# Reshaping a minibinder against HypA

The target, hydrogenase maturation factor HypA from a Latescibacteria bacterium: MHELGIAEAILRIAQAHIPPGGRVASVHVKTGMLHAIVPESLAFYFEHLARGTPLQGARLEIEEVPVKVRCASCGEECCLDLPIFRCGACGSADVELVSGEELFVDHICISEE

The starting 89-residue minibinder: VRIIPLKNKEEQQRRLQRLADEAAYHAGVRYFRNLVLKEARKSSEAAYNKFLAWLRRNLKNELQEKEYFRAYWRAFRIYMRRRRRRRRQ

The predicted pose of the binder on its target:
Amino acid sequence: MHELGIAEAILRIAQAHIPPGGRVASVHVKTGMLHAIVPESLAFYFEHLARGTPLQGARLEIEEVPVKVRCASCGEECCLDLPIFRCGACGSADVELVSGEELFVDHICISEE
Amino acid sequence: VRIIPLKNKEEQQRRLQRLADEAAYHAGVRYFRNLVLKEARKSSEAAYNKFLAWLRRNLKNELQEKEYFRAYWRAFRIYMRRRRRRRRQ
């Protein structure tokens, strides 16, 4: 449900970049973990939606990007496993998000056979 | 294998994030968004602890647990985006 609409949009974005006569082997996306996307669900929906399109048979390869913050107090960059935005080094709440909201198609791989 | 990089990542990100926000809003995240908005102004830890307390009272099975944690993360993301906008001026 959440992943269905995202998968459809990814399909359309990838399809728009297929060169004439190209066969897509894989579509590579980066997903920031703040979106709480289930990779298996996203790939499942993508694969089903691709049937009957120029992307039929293409794999969806997903790179999850961890949630990272930078502390304004001590300058450290920390990965967060919990939704508690606090510096892991000094405990300050004065942190800024530096990764974890990514959501885009990075590249596609074309078969050359 | 021929690799074709896509160069419009910022535009894609804005488009895809809008879709993710709409899906999160309609995927039953509303309760947790209201919880985070009320509590996280003082402490994201306090908000998370209230979520855990709610979870303890309402959880029926392990699969549902994962779904609730995902919903909470989505709600917290929306809060953080609103917080950043206000701080950007």
């Amino acid at each position: 449900m959440h992943e269905l609409g995202i998968a459809e949009a990814i399909l359309r974005i990838a399809q728009a970049h297929i060169p004439p006569g190209g066969r897509v082997a894989s579509v590579h996306v980066k997903t920031g973990m703040l979106h709480a996307i289930v990779p298996e669900s996203l790939a499942f929906y993508f694969e089903h939606l691709a049937r009957g399109t120029p992307l039929q048979g293409a794999r969806l390869e997903i790179e999850e990007v961890p949630v990272k913050v930078r502390c304004a107090s001590c300058g450290e960059e920390c990965c967060l496993d919990l939704p508690i935005f606090r510096c892991g080094a000094c405990g300050s709440a004065d942190v800024e998000l530096v990764s974890g909201e990514e959501l885009f198609v990075d590249h596609i791989c074309i078969s050359e056979e | 294998v021929r690799i074709i990089p896509l160069k419009n990542k910022e535009e894609q990100q804005r488009r895809l994030q809008r879709l993710a926000d709409e899906a999160a809003y309609h995927a039953g995240v509303r309760y947790f968004r209201n919880l985070v908005l009320k509590e996280a102004r003082k402490s994201s830890e306090a908000a998370y602890n209230k979520f855990l307390a709610w979870l303890r009272r309402n959880l029926k099975n392990e699969l549902q647990e994962k779904e609730y944690f995902r919903a909470y993360w989505r709600a917290f993301r929306i809060y953080m985006r609103r917080r950043r906008r206000r701080r950007r001026q």

The binder's opening strand paired with target residues 106–110, its first helix lay beside target I13 and L103, and its later helices covered the target loops around A36 and P83. Nothing was measured: all structures and effects came from computational prediction.

## The strand and flanking helices

The first candidate changed L to Q at position 6 and S to V at position 44, both in loops. L6 had packed against target H17, V105 and H107; S44 had touched target I84 and hydrogen-bonded to the F85 backbone. According to the prediction, the pair made the binder far worse at holding the target. No reliable pose emerged, leaving the cause unresolved.

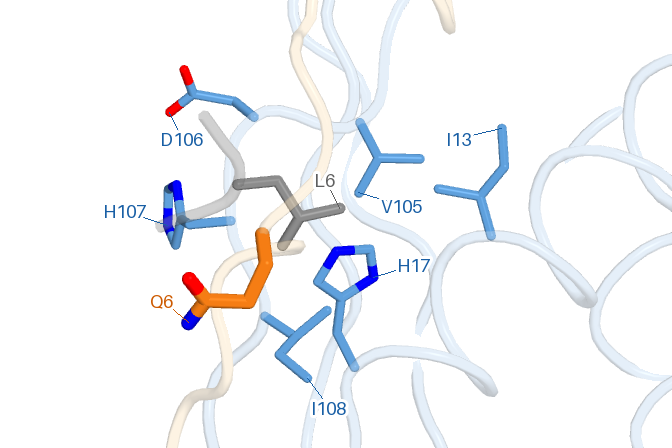
L to Q at position 6, overlaid on the earlier pose near target H17, V105 and H107, with old side chain gray, new orange and target residues blue. These views use one predicted model apiece and draw its polar contacts as dashes; the discussion ignores those that don't recur across predictions.

Next came L to T at position 19 and E to K at position 45. Helical L19 had grazed target G5 and A9, while E45 rested on target I84. Predicted binding trailed the incumbent's badly. T19 packed on target G5 and I6, and K45 still met I84, so the contacts explained little.

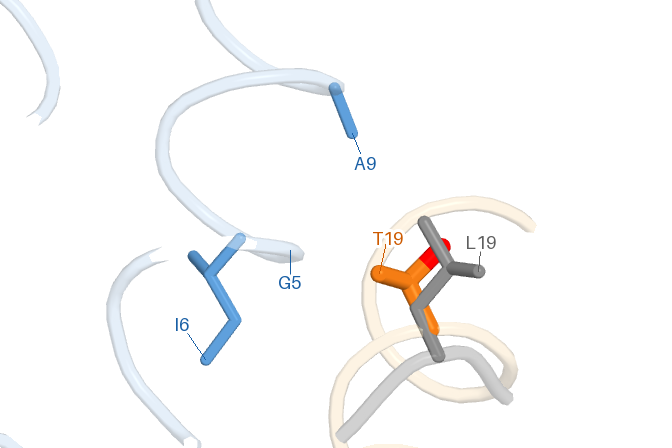
L to T at position 19, with target G5, I6 and A9.

Another candidate combined Y to W at position 48, over target L82–I84, with R to W at position 77, which had touched target L34 and hydrogen-bonded to H35. Per the model, this probably impaired recognition. W48 kept its partners, but W77 left target H35 and binder R74 lost its salt bridge to target E3. The bulky ring may have disturbed its helical neighbor.

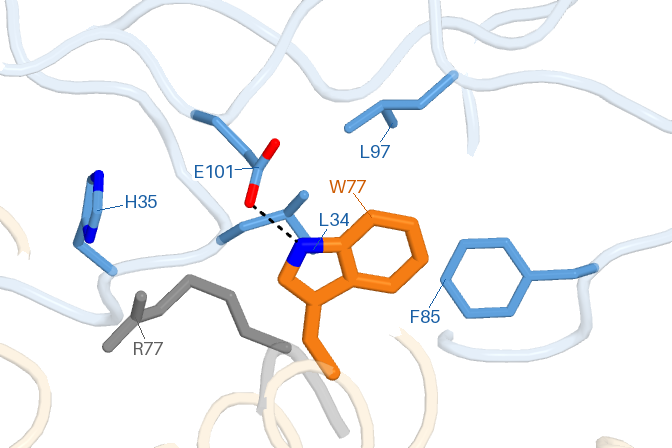
R to W at position 77, with target L34, H35, F85 and E101.

R to F at position 77 accompanied Q to P at position 12, where helical Q12 had contacted target I13, F104 and V105. Under these replacements, the modelled interface became weaker. F77 lost the hydrogen bond to target H35, and P12 retained only target I13. Proline may also have distorted the helix.

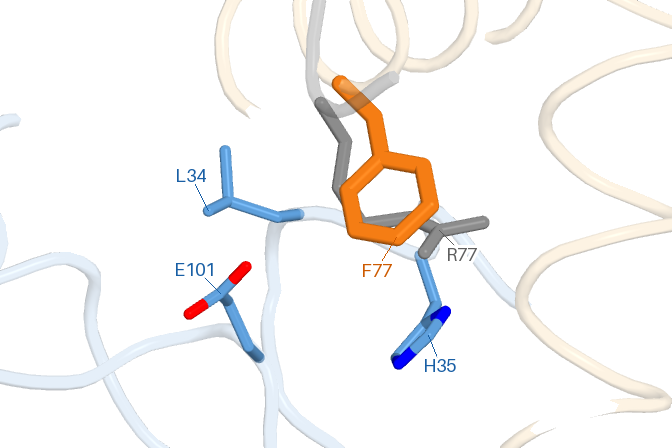
R to F at position 77, with target L34, H35 and E101.

In the C-terminal helix, F to L at position 76 joined M to Q at position 80. Both had packed on target F85, F76 also on P83. The computed result for binding was a loss relative to the incumbent. Those contacts survived, but a smaller side chain and a more polar one probably covered this hydrophobic patch less well.

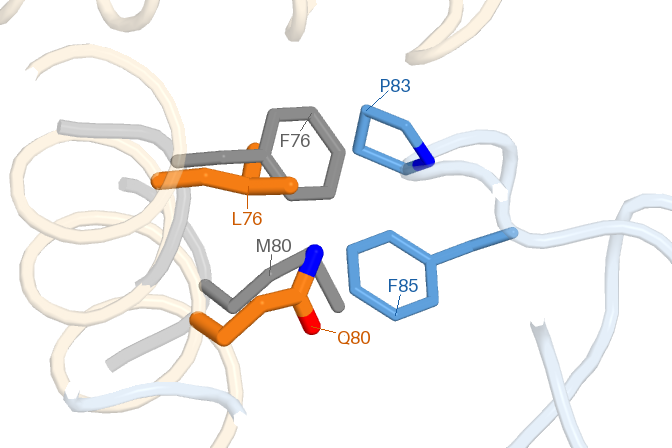
F to L at position 76 and M to Q at position 80, with target P83 and F85.

R to K at position 2 altered a strand residue bonded through its backbone to target I110. With it came Q to E at position 12, whose glutamine had hydrogen-bonded to the target V105 backbone. I read the prediction as a loss for binding. K2 kept its bond, but E12 retained only target I13, perhaps because a carboxylate suited the nonpolar surroundings poorly.

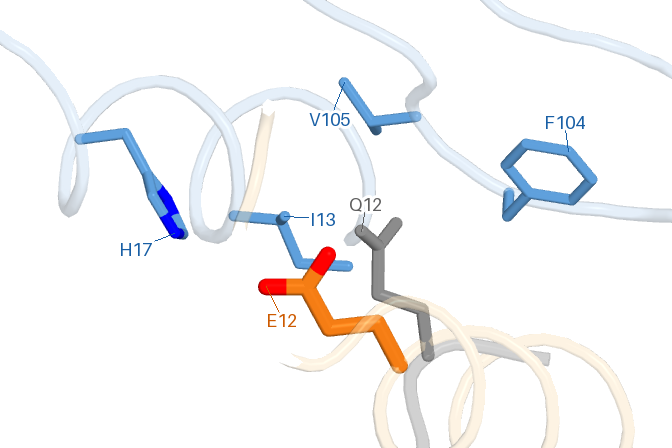
Q to E at position 12, with target I13, F104 and V105.

R to I at position 2, again beside target I110, was paired with Y to R at position 72, whose ring had rested on target P83. The prediction made this binder much worse at holding the target. Without a dependable pose, neither replacement could be singled out.

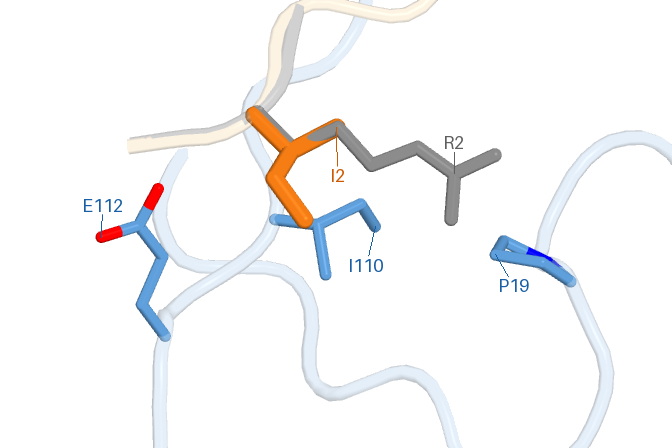
R to I at position 2, with target P19, I110 and E112.

The next candidate carried I to L at position 4 and Q to K at position 17. Strand residue I4 had packed against target P19, I108 and I110; helical Q17 had touched target H35 and bonded to the E101 backbone. Modelled binding fell behind the incumbent's. K17 kept that bond but left target H35, while L4 retained only target I108, suggesting that isoleucine's branching fitted better.

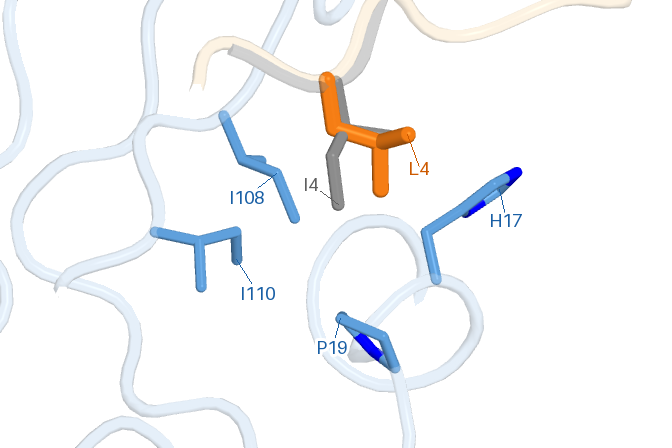
I to L at position 4, with target P19, I108 and I110.

## Around target H2, H35 and P83

A to F at position 24, barely reaching target H2, came with S to A at position 44, beside target I84 and F85. Per the model, recognition probably suffered. A44 lost the hydrogen bond to target F85. F24 packed on target H2 and may have displaced binder R74, which lost both H2 and E3.

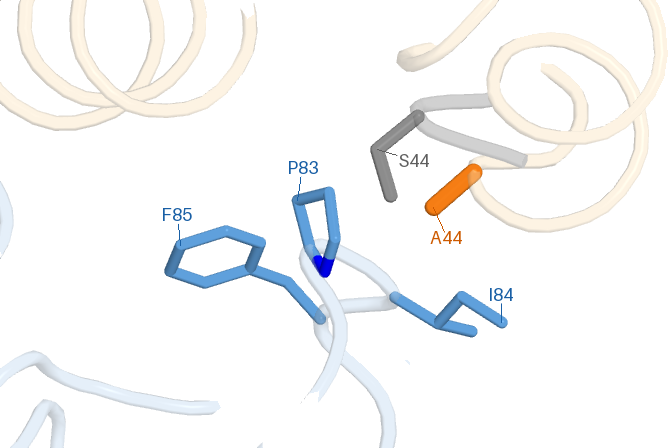
S to A at position 44, with target P83, I84 and F85.

V to A at position 1 shortened a residue touching target C109. Alongside it, R to K at position 74 altered one that salt-bridged target E3 and bonded to the H35 and A36 backbones. Under this pair, the predicted interface weakened. A1 left target C109, and K74 merely packed on target A36. Lysine apparently could not reproduce arginine's branched hydrogen bonding.

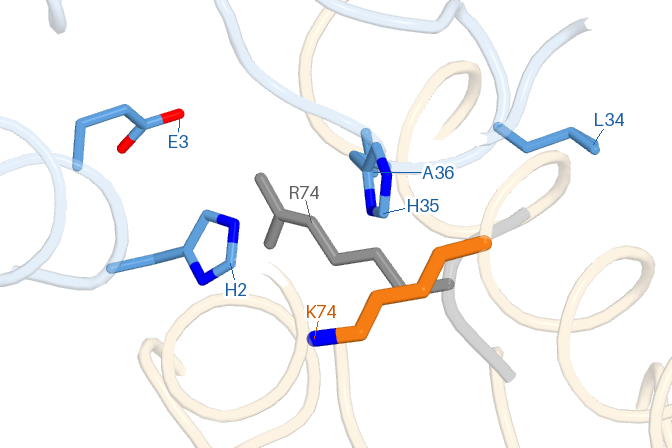
R to K at position 74, with target H2, E3, H35 and A36.

P to Y at position 5, in the strand and skimming target D106 and H107, joined Q to T at position 17, beside target H35 and E101. The computed binding result was a gain, and this candidate became the incumbent. Y5 packed on target H107. T17 kept target H35, while binder Q13 took over bonding to the target E101 backbone. Aromatic packing or a more regular strand may have helped, though neither replacement was tested alone.

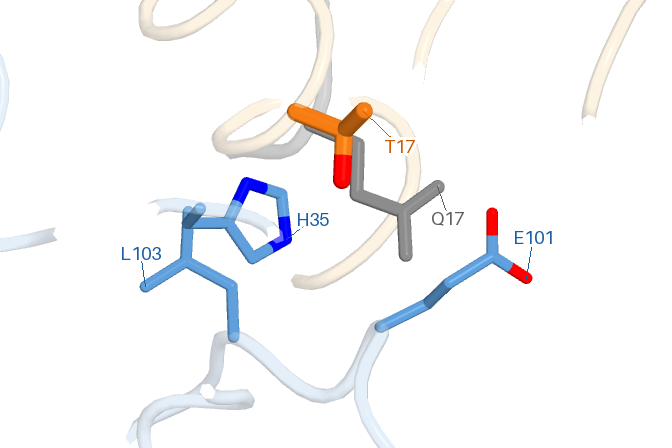
Q to T at position 17, with target H35, E101 and L103.

With Y5 and T17 carried forward, Y to E at position 48 and R to K at position 70 altered helical residues covering target L82–I84 and target A36 and V38, respectively. I took the prediction as a large loss for binding. E48 only grazed target I84, K70 lost target V38, and binder S44 and E45 came away too. Exchanging a ring for a charge probably loosened the grip on this hydrophobic loop.

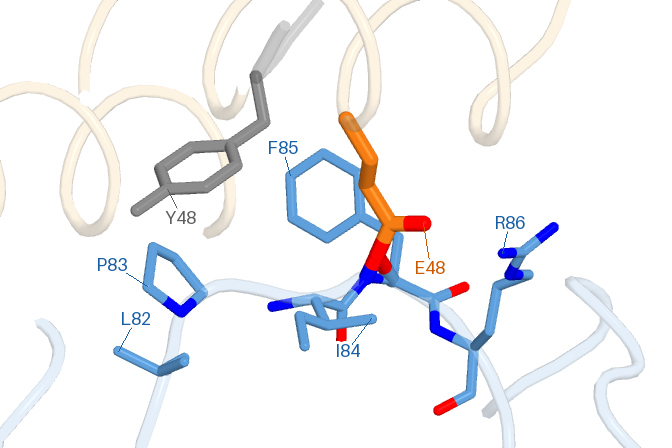
Y to E at position 48, with target L82, P83 and I84.

N to D at position 8, in a loop skimming target H17, accompanied A to P at position 20, lightly touching target H2, I6, H35 and L103. According to the prediction, the binder held the target far less well. No trustworthy pose resulted; a mid-helix proline may have disrupted the fold.

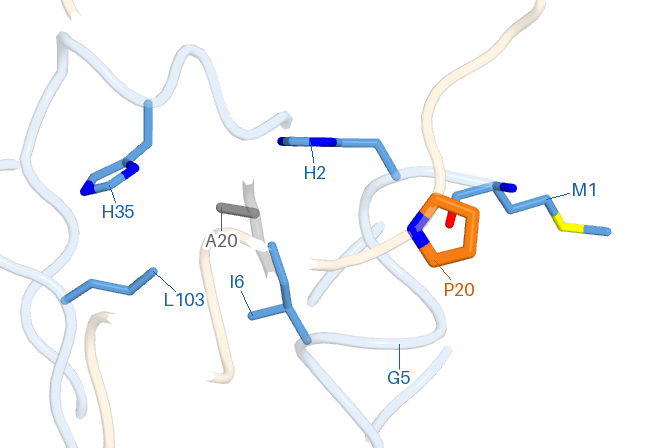
A to P at position 20, overlaid on the earlier pose near target H2, I6, H35 and L103.

A to L at position 23 and A to R at position 24 enlarged two helical residues near target H2. Predicted binding trailed the incumbent's. L23 still touched target H2, R24 found no stable partner, and binder R77 lost its bond to target H35. Crowding was a possible cause.

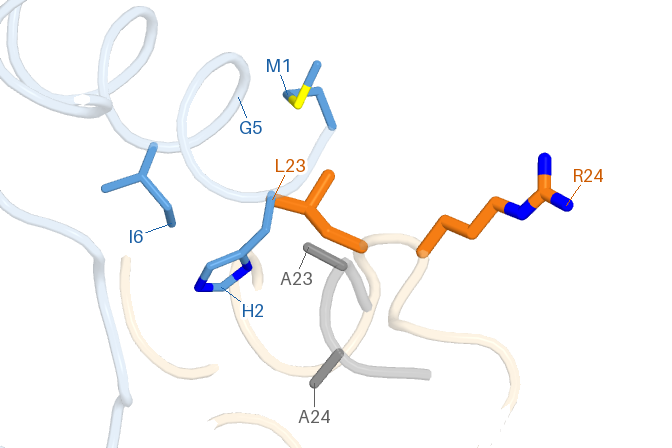
A to L at position 23 and A to R at position 24, with target H2, G5 and I6.

Q to M at position 12, against target I13, F104 and V105, came with A to I at position 24, near target H2. Per the model, recognition probably remained intact, and the incumbent stayed. I24 barely touched the target. M12 kept all three partners without the hydrogen bond, suggesting that packing mattered more here.

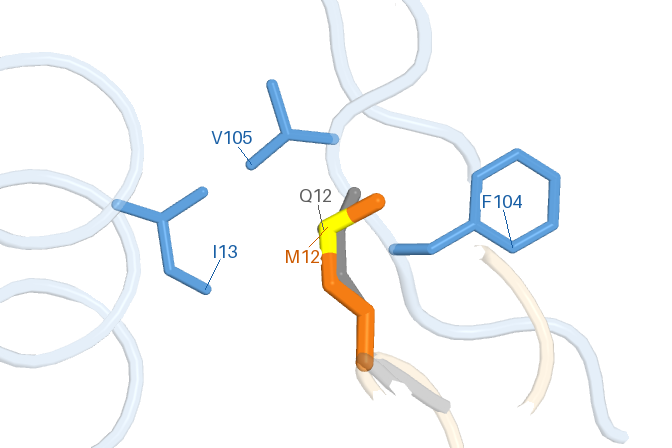
Q to M at position 12, with target I13, F104 and V105.

## The target's F85 loop and helical face

S to P at position 44, beside target I84 and F85, joined M to L at position 80, on target F85. Under these replacements, the modelled interface became stronger, giving a new incumbent. P44 packed on target F85 and R86, so serine's hydrogen bond was dispensable in this pairing. L80 and binder F76 both reached target L34. A stiffer loop, fuller hydrophobic packing or both may have contributed.

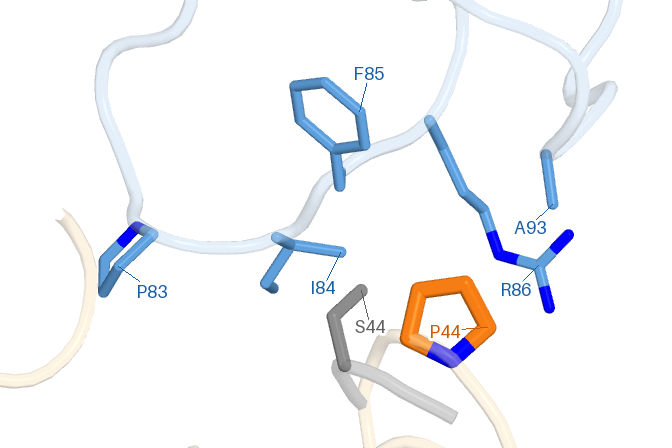
S to P at position 44, with target I84, F85 and R86.

On that background came A to L at position 20, near target I6 and H35, and W to V at position 73, which had spanned target L34 and D81–P83. The computed binding result was a heavy loss. L20 packed on target I6 and H35, but V73 retained only target L34, probably being too small to bridge both loops.

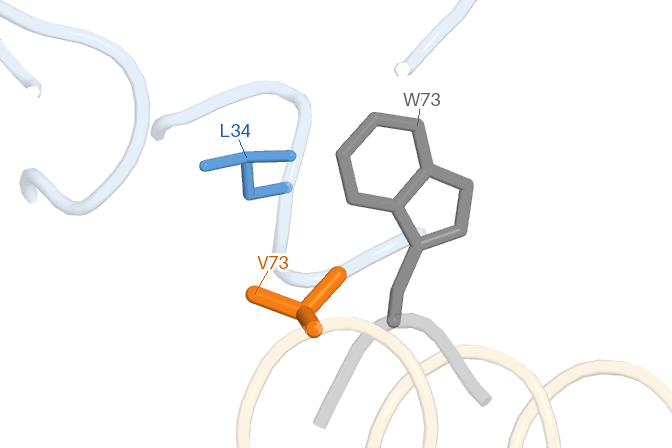
W to V at position 73 beside target L34, with the old binder overlaid on the new pose.

W to L at position 73, between those same loops, accompanied R to E at position 15, whose positive charge had faced target R12. I read this prediction as a severe loss for binding. E15 formed a salt bridge with target R12, but L73 touched only target A36, again suggesting that the broad ring mattered.

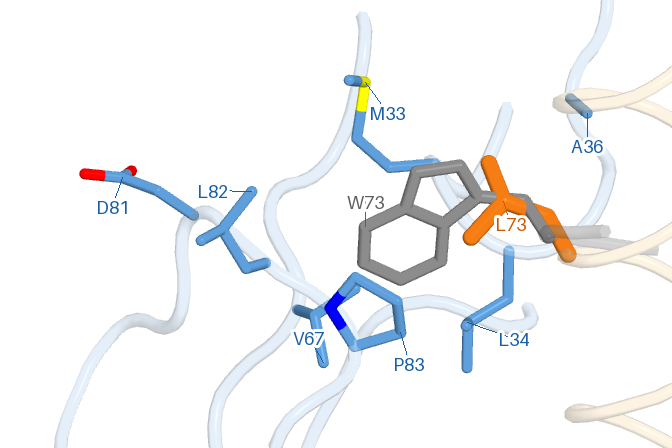
W to L at position 73, with target L34, A36 and D81–P83.

R to E at position 15, facing target R12, was also paired with Q to N at position 13, which had bonded to the target E101 and L103 backbones. The prediction made this binder far worse at holding the target. N13 kept both bonds, while E15 had no lasting contact. The local contacts left the size of the drop unexplained, and E15 itself remained suspect.

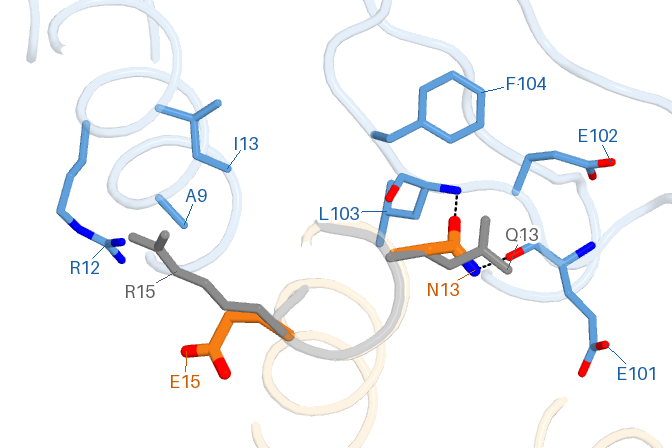
Q to N at position 13 and R to E at position 15, with target R12, E101 and L103.

## The assembled interface

The best design carried Y5, T17, P44 and L80, and was predicted to bind far better than the start: VRIIYLKNKEEQQRRLTRLADEAAYHAGVRYFRNLVLKEARKSPEAAYNKFLAWLRRNLKNELQEKEYFRAYWRAFRIYLRRRRRRRRQ

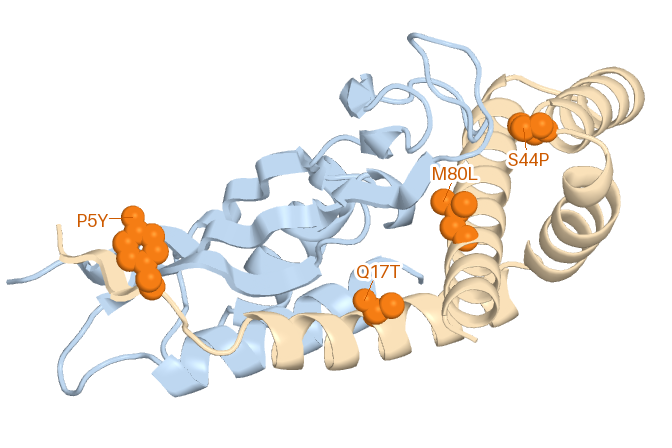
The final complex, target pale blue and binder pale orange, with changed side chains as orange spheres.

The predictions favored a binder strand paired with target residues 106–110, with hydrophobic I4 and L6 and aromatic Y5. Position 12 suited an uncharged side chain long enough to reach target F104 and V105. Around target L34 and L82–F85, they favored broad rings at binder positions 48, 73 and 76, supported by P44 and L80. Arginines at 74 and 77 supplied polar contacts to target E3, H35 and A36.

Because replacements came in pairs, these preferences remained inferences. The predictions argued against shrinking W73, adding charge against hydrophobic patches, putting proline within the first helix, or placing glutamate at position 15, however attractive its salt bridge looked.